# Nanobody mutations against a HicA family toxin

The target was a bacterial HicA family toxin of a type II toxin-antitoxin system.

Target sequence: MPHQHLRTLSQLFAHPTSHNIHWRDVIHLFNTLGGTTEQTKHDHLKVKFTDREMTFPIPRGSGSTLQSDHEISAIRRFLKECGFAPSEPSA

Starting nanobody binder (both chains numbered sequentially): QVQLAESGGGLVQPGGSLRLSCSASGGTFSRLILGWYRQAPGKQRELVASIIAGRRVVTNYADSVKGRFTISRDNVEKRVYLEMNNLKPEDTAVYYCNAYDGNKDYWGQGTQVTVSS

The two are predicted to dock like this:
Amino acid sequence: MPHQHLRTLSQLFAHPTSHNIHWRDVIHLFNTLGGTTEQTKHDHLKVKFTDREMTFPIPRGSGSTLQSDHEISAIRRFLKECGFAPSEPSA
Amino acid sequence: QVQLAESGGGLVQPGGSLRLSCSASGGTFSRLILGWYRQAPGKQRELVASIIAGRRVVTNYADSVKGRFTISRDNVEKRVYLEMNNLKPEDTAVYYCNAYDGNKDYWGQGTQVTVSS
Repeated sequence: MPHQHLRTLSQLFAHPTSHNIHWRDVIHLFNTLGGTTEQTKHDHLKVKFTDREMTFPIPRGSGSTLQSDHEISAIRRFLKECGFAPSEPSA
Repeated sequence: QVQLAESGGGLVQPGGSLRLSCSASGGTFSRLILGWYRQAPGKQRELVASIIAGRRVVTNYADSVKGRFTISRDNVEKRVYLEMNNLKPEDTAVYYCNAYDGNKDYWGQGTQVTVSS
């Protein structure tokens, strides 16, 4: 199947929480959403959208998966603040 | 379980336009990433366009269709659309509606689009 980076957004917000999400795909997602990414020294990823930014510690190697629910929750929170969280049902 | 049904395919002359529609039932529609893929004979299925919506709507298009095709969605009616303008013979393919809920893909049966003079 052709890969589309927006699928990673759905995976990040899926229930139950997926633990098969690769950091490489998260970086591609950020870029697809129009963010700029920069890998800083000491294995950190800086992500910037308009006037919001965050820094994530990432594992060495591009093939590493997200390791904890805390990482996923932090990414979800940041994406929600930037307006990319999937729509919630409304009354 | 998400069920998808496409409509709107057909035969059209080069330079013409078509609008594909896909209705969805089941699942939580607003949380899906929705897309259109196409497959020409002898070729692999390729992404044409995808859309996900939260407070901000995000779309993605294949380079070959940028500026000519527009994907949109209607969360109330649970439909996704593909407006295809300035159609070319190279756009001839079976077009498939796709939904992804973060775990599983769902596919329609496909609708044929033929661009021929």

No binder here was made or tested; all structures and outcomes are computed predictions.

## 1. Arg31 to Lys and Leu32 to Ala

These mutations in the binder's CDR1 were predicted to favor binding. Arg31 had formed a salt bridge with target Glu88, which Lys31 only grazed. Leu32 had made no steady contact, and Ala32 brushed target Ser10. The contacts did not explain the gain, but the candidate became the working design.

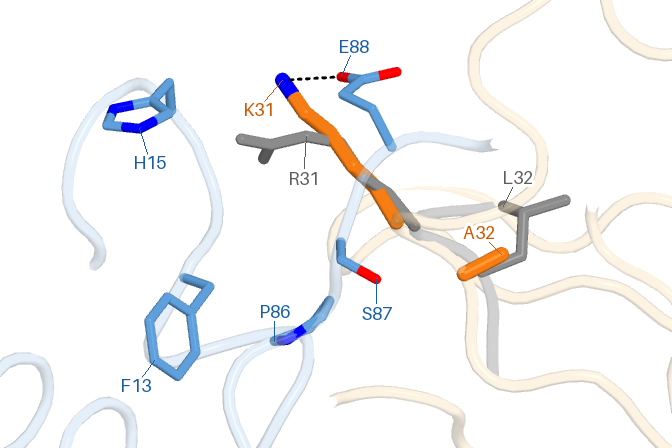
Arg31 to Lys and Leu32 to Ala near target Pro86, Ser87 and Glu88, with old side chains gray, new ones orange and target residues blue. The close-ups each come from a single predicted structure, whose polar contacts are dashed; a bond that most other predictions lack is treated as absent in the text.

## 2. Lys31 to Ile

The binder was changed by Lys31 to Ile, and the predicted result was stronger binding. Like the lysine, Ile31 made only glancing contact, but neighboring Ala32 now nestled against target Leu9, Ser10 and Pro86. The benefit may therefore have come indirectly, through better seating of CDR1. Ile31 was kept.

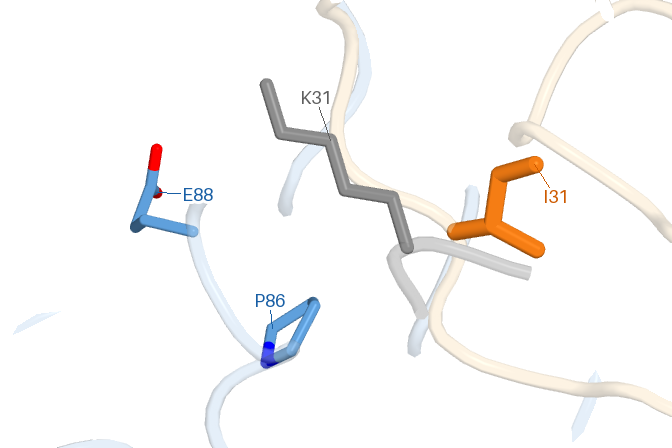
Lys31 to Ile beside target Pro86 and Glu88.

## 3. Ile33 to Ser, Ala53 to Val and Tyr100 to His

Modeling suggested that these mutations, one in each CDR, greatly loosened binding. No reliable binding arrangement emerged. Ile33 had rested against target His3 and Leu6, and Ala53's backbone had hydrogen-bonded to target Ser87. Tyr100 had covered target Arg7, Ser10 and Gln11, hydrogen-bonding to the last two. Lost nonpolar surface was a plausible cause, though no single mutation could be blamed.

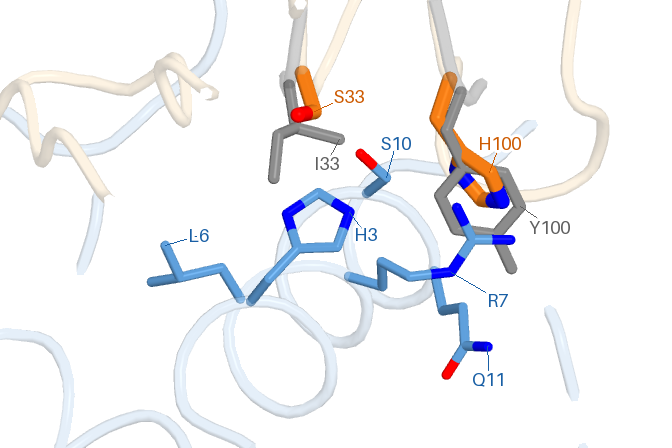
Tyr100 to His and Ile33 to Ser, laid onto the earlier pose, with target His3, Leu6, Arg7, Ser10 and Gln11.

## 4. Ile33 to Val

With the working design as baseline, Ile33 to Val left predicted affinity about level. The shorter side chain still met target Leu6 but no longer reached His3, which also lost its hydrogen bonds to binder Tyr37 and Ser50. The hydrophobic contact with Leu6 apparently mattered more. Ile33 stayed.

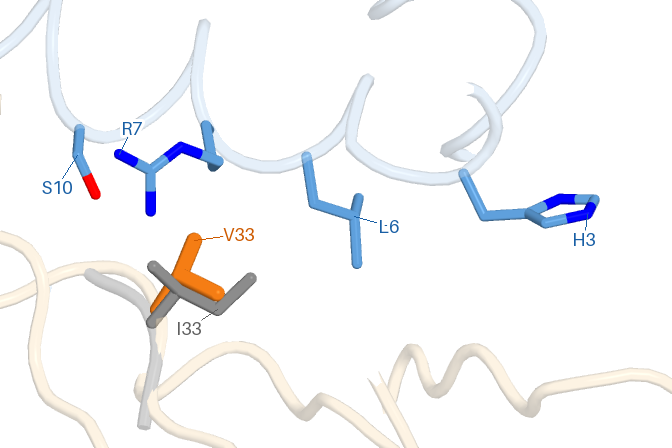
Ile33 to Val with target His3, Leu6, Arg7 and Ser10.

## 5. Asp101 to Asn

One would expect this CDR3 variant to bind about as tightly as the working design. Both residues merely skimmed target Ser10 and Ala14, so the negative charge seemed to contribute little. The mutation was not adopted here.

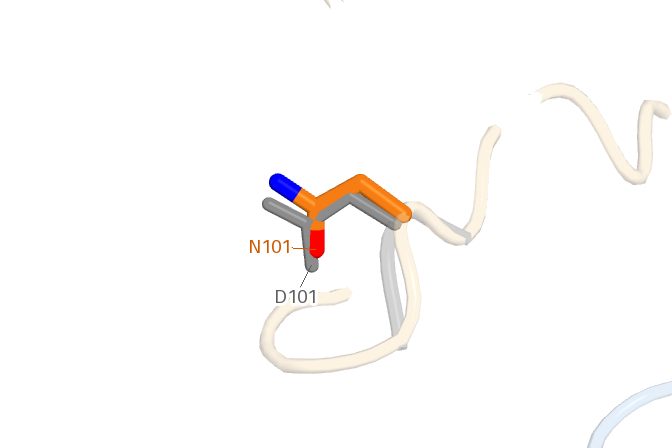
Asp101 to Asn, with no target residue close enough to be drawn.

## 6. Ala32 to Pro, Ile52 to Leu and Arg55 to Tyr

These mutations in CDR1 and CDR2 were predicted to disfavor binding strongly. Pro32 gave up alanine's close fit against target Leu9, Ser10 and Pro86, and Leu52 drew back from target Leu6 and Leu9. Tyr55 lay against target Gly83 and Ala85 but lacked arginine's backbone hydrogen bond to Gly83. With Tyr100's hydrogen bonds also gone, the damage appeared widespread.

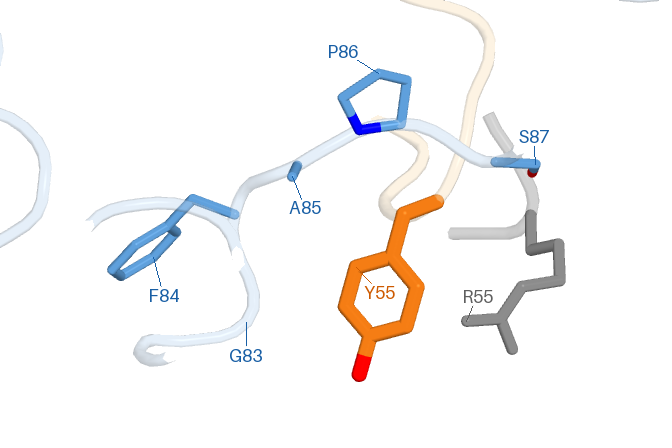
Arg55 to Tyr, with the old binder laid onto the new pose, beside target Gly83 through Ser87.

## 7. Arg56 to Met, Tyr100 to Phe and Asp101 to Gly

These changes brought a severe predicted impairment of binding. The model could not place the binder with confidence. In CDR2, Arg56 had hydrogen-bonded to the backbone of target Cys82, which methionine's side chain cannot do. Phe100 lacked the hydroxyl that may have engaged target Gln11, and glycine could have made CDR3 floppier. Their separate effects remained unknown.

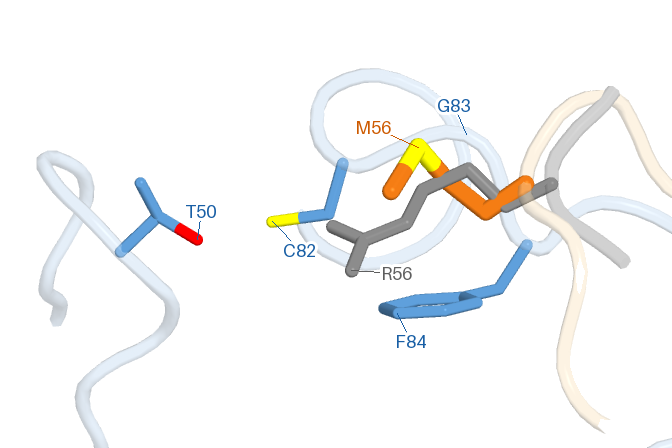
Arg56 to Met with target Thr50, Cys82, Gly83 and Phe84.

## 8. Ala32 to Pro, Ile33 to Thr and Tyr100 to Trp

Modeling suggested that this candidate bound far more loosely than the working design. Its position on the target was uncertain. All three original residues had lain against the target helix running through Leu6 to Gln11. Proline constrains the backbone, threonine adds polarity and tryptophan adds bulk, so any of them might have spoiled that fit.

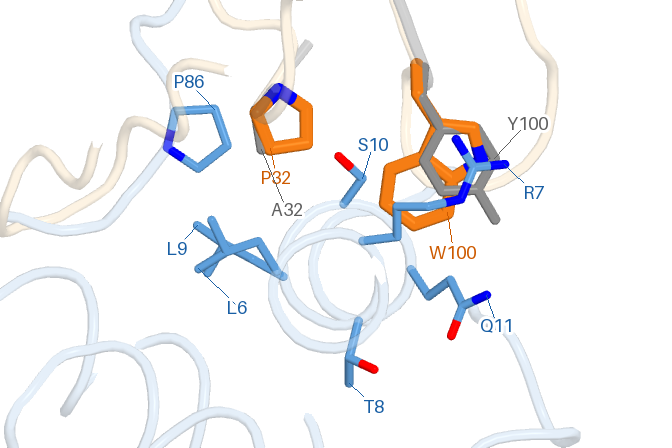
Tyr100 to Trp and Ala32 to Pro, laid onto the earlier pose, with target Leu6 through Gln11 and Pro86.

## 9. Ile52 to Leu

Against the working design, Ile52 to Leu alone lowered predicted affinity. Isoleucine had contacted both target Leu6 and Leu9, whereas leucine held only Leu9. Binder Val58 picked up Leu6, but Ala32 lost its snug contacts. Since these isomers differ only in branching, shape evidently mattered as well as hydrophobicity.

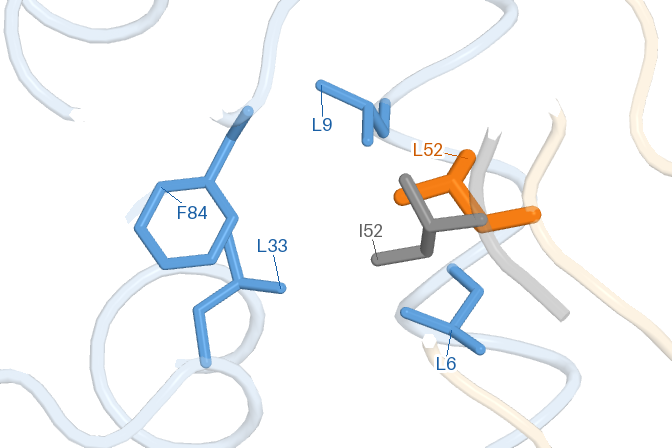
Ile52 to Leu among target Leu6, Leu9, Leu33 and Phe84.

## 10. Gly54 to Arg

One would expect this CDR2 variant to bind much more weakly. Glycine had sat lightly beside target Gly83 and Ala85. Arginine lay along target Phe84, Ala85 and Pro86 and hydrogen-bonded to the Phe84 backbone, but binder Ala32 lost its hold on Leu9, Ser10 and Pro86. The long, charged side chain probably made its contacts at the expense of the surrounding fit.

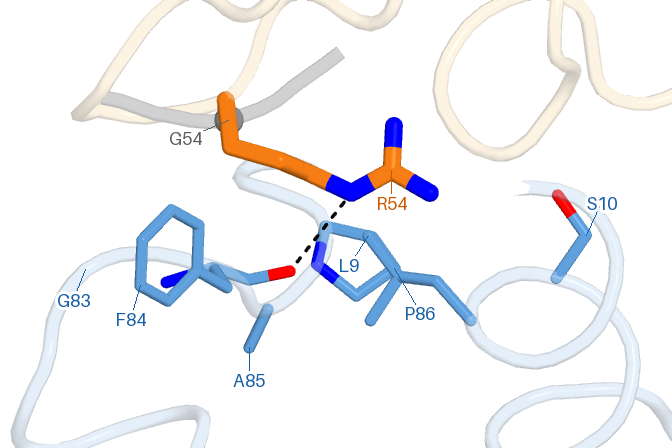
Gly54 to Arg with target Leu9, Ser10 and Gly83 through Pro86.

## 11. Ala53 to Leu, Tyr100 to Met and Asp101 to Asn

These mutations in CDR2 and CDR3 were predicted to favor binding. Leu53 kept the backbone-to-backbone hydrogen bond with target Ser87 and added nonpolar contact with Pro89. Flexible Met100 gave up tyrosine's hydrogen bonds but reached target Leu6 while still meeting Arg7 and Ser10. Asn101 remained peripheral.

The binder shifted, bringing Ile33 against target Leu9 and letting Ile31's backbone hydrogen-bond to target Glu88. Because Asn101 alone had been neutral, the other two mutations were likelier contributors, though neither was isolated. All three entered the working design.

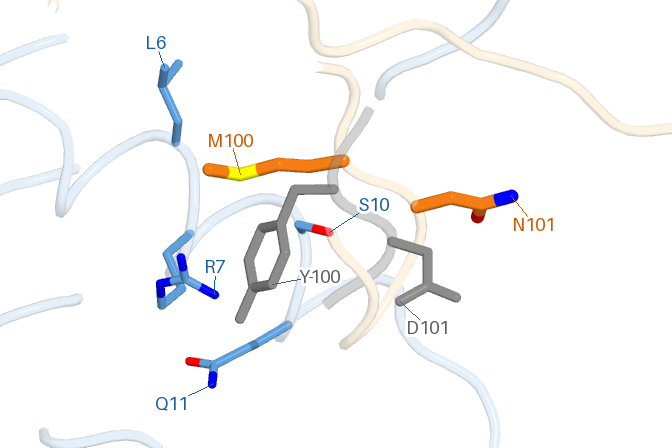
Tyr100 to Met and Asp101 to Asn near target Leu6, Arg7, Ser10 and Gln11.

## 12. Ser30 to Trp, Ser50 to Lys and Leu53 to Pro

For these changes, the prediction was a large impairment of binding. Trp30 extended serine's contact with target Glu88 to Pro86 and Pro89, and Lys50 placed a charge against target His3 and hydrophobic Leu6. Pro53, which has no backbone NH, lost the hydrogen bond to target Ser87. The binder also moved, bringing its Arg55 near the like-charged target Arg52. These costs presumably outweighed the added contacts.

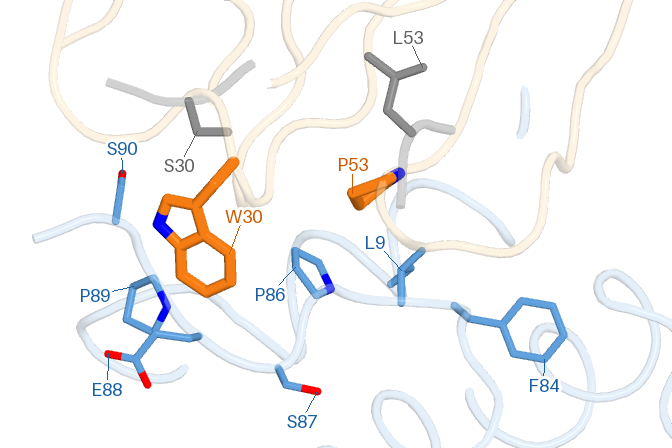
Leu53 to Pro and Ser30 to Trp with target Leu9, Phe84 and Pro86 through Ser90.

## 13. Ala32 to Leu, Met100 to Phe and Asp105 to Asn

Modeling suggested that these mutations loosened binding greatly. No trustworthy complex was obtained. Ala32 had fitted against target Pro86 and Ser87, and Met100 against Leu6, Arg7 and Ser10, so bulkier replacements may have crowded those sites. Asn105 also removed the charge behind a CDR3 salt bridge with target Arg7.

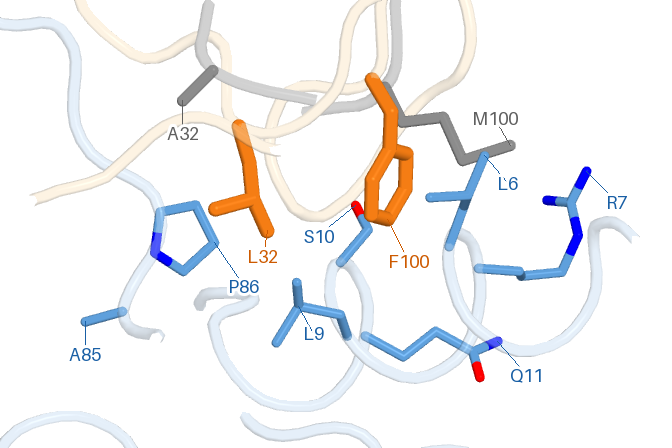
Ala32 to Leu and Met100 to Phe, laid onto the earlier pose, near target Leu6, Arg7, Ser10 and Pro86.

## 14. Ile52 to Thr

Relative to the working design, Ile52 to Thr lowered predicted affinity. Threonine branches like isoleucine but is smaller and polar, and it only brushed target Leu6, Leu9 and Leu33. The binder shifted, and a new salt bridge from its Arg56 to target Asp51 did not compensate. As with leucine, an incomplete fit against Leu6 and Leu9 was the likely cause.

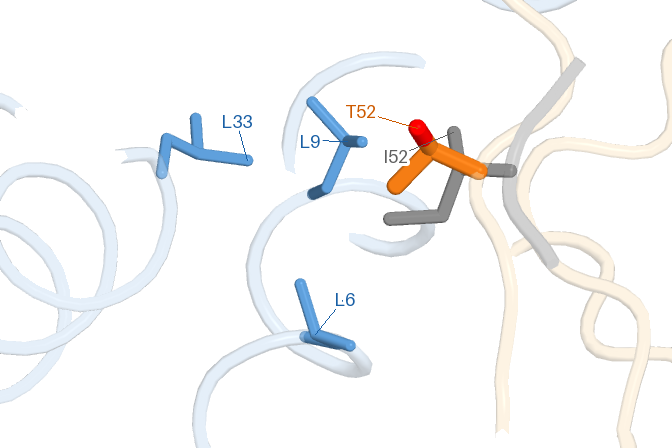
Ile52 to Thr among target Leu6, Leu9 and Leu33.

## 15. Arg55 to Leu and Arg56 to Ser

One would expect this double mutant to bind far more weakly. The arginines had hydrogen-bonded to the backbone of target Glu81 and Cys82, at the end of a helix, where exposed carbonyls tend to welcome positive donors. Both bonds disappeared, although Ser56 still engaged target Gly83 and Phe84. Binder Gly54 also lost its backbone hydrogen bond to target Ser87. The arginine pair thus appeared to anchor CDR2.

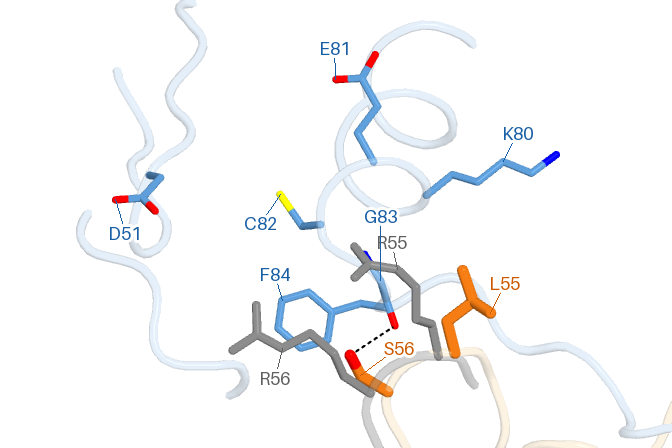
Arg56 to Ser and Arg55 to Leu with target Asp51 and Lys80 through Phe84.

## 16. Gly54 to Ala

This CDR2 mutation was predicted to favor binding. Glycine's backbone hydrogen bond to target Ser87 gave way to contact between alanine and target Phe84. A methyl group apparently filled space that had not suited the much larger arginine, and it may also have stiffened the loop. Ala54 was kept.

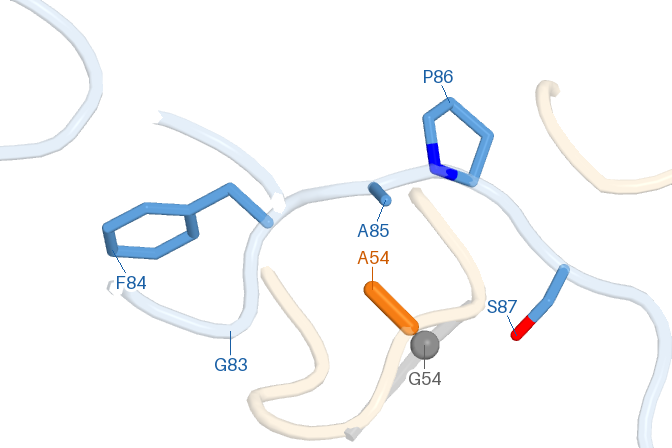
Gly54 to Ala beside target Gly83 through Ser87.

## The final design and what the target wants

Candidate 16 was the best overall, with a confidently modeled interface and far better predicted binding than the starting design. It carried the new residues Ile31, Ala32, Leu53, Ala54, Met100 and Asn101.

Final sequence: QVQLAESGGGLVQPGGSLRLSCSASGGTFSIAILGWYRQAPGKQRELVASIILARRVVTNYADSVKGRFTISRDNVEKRVYLEMNNLKPEDTAVYYCNAMNGNKDYWGQGTQVTVSS

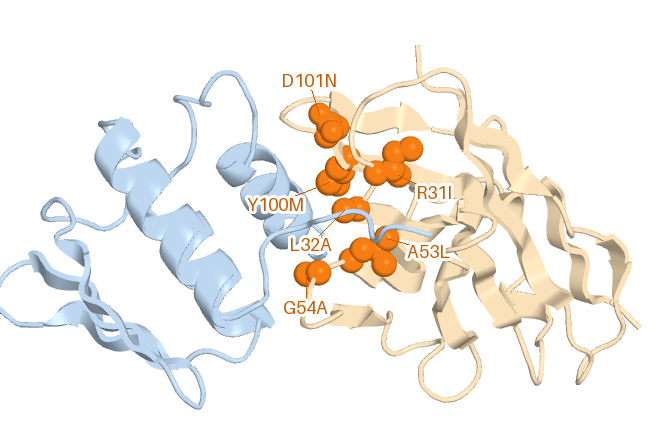
The final complex, with the target pale blue, the binder pale orange and side chains that differ from the start as orange spheres.

The predictions favored well-fitted nonpolar side chains against the target helix bearing Leu6 and Leu9. Binder position 52 preferred isoleucine, position 33 accepted isoleucine or valine, and methionine served at position 100. Binder Val58 extended this hydrophobic surface to target Leu33 and Phe84.

Along the target stretch from Glu81 to Pro89, the favored designs combined backbone hydrogen bonds with closely matched side chains. Binder Arg55 and Arg56 held the helix end, and Leu53 bonded to Ser87 while reaching Pro89. Small alanines suited positions 32 and 54, and position 31 preferred isoleucine to lysine. Framework Arg73 and Lys78 supplied positive partners for target Glu88.

The predictions argued most directly against leucine or threonine at binder position 52 and arginine at 54, and also against replacing Arg55 and Arg56 together. Proline at 32 or 53, polar residues at 33, and histidine, phenylalanine or tryptophan at 100 appeared only in poor combinations, so they warranted more tentative caution. Extra contacts were not favored when they came with a poorer fit nearby.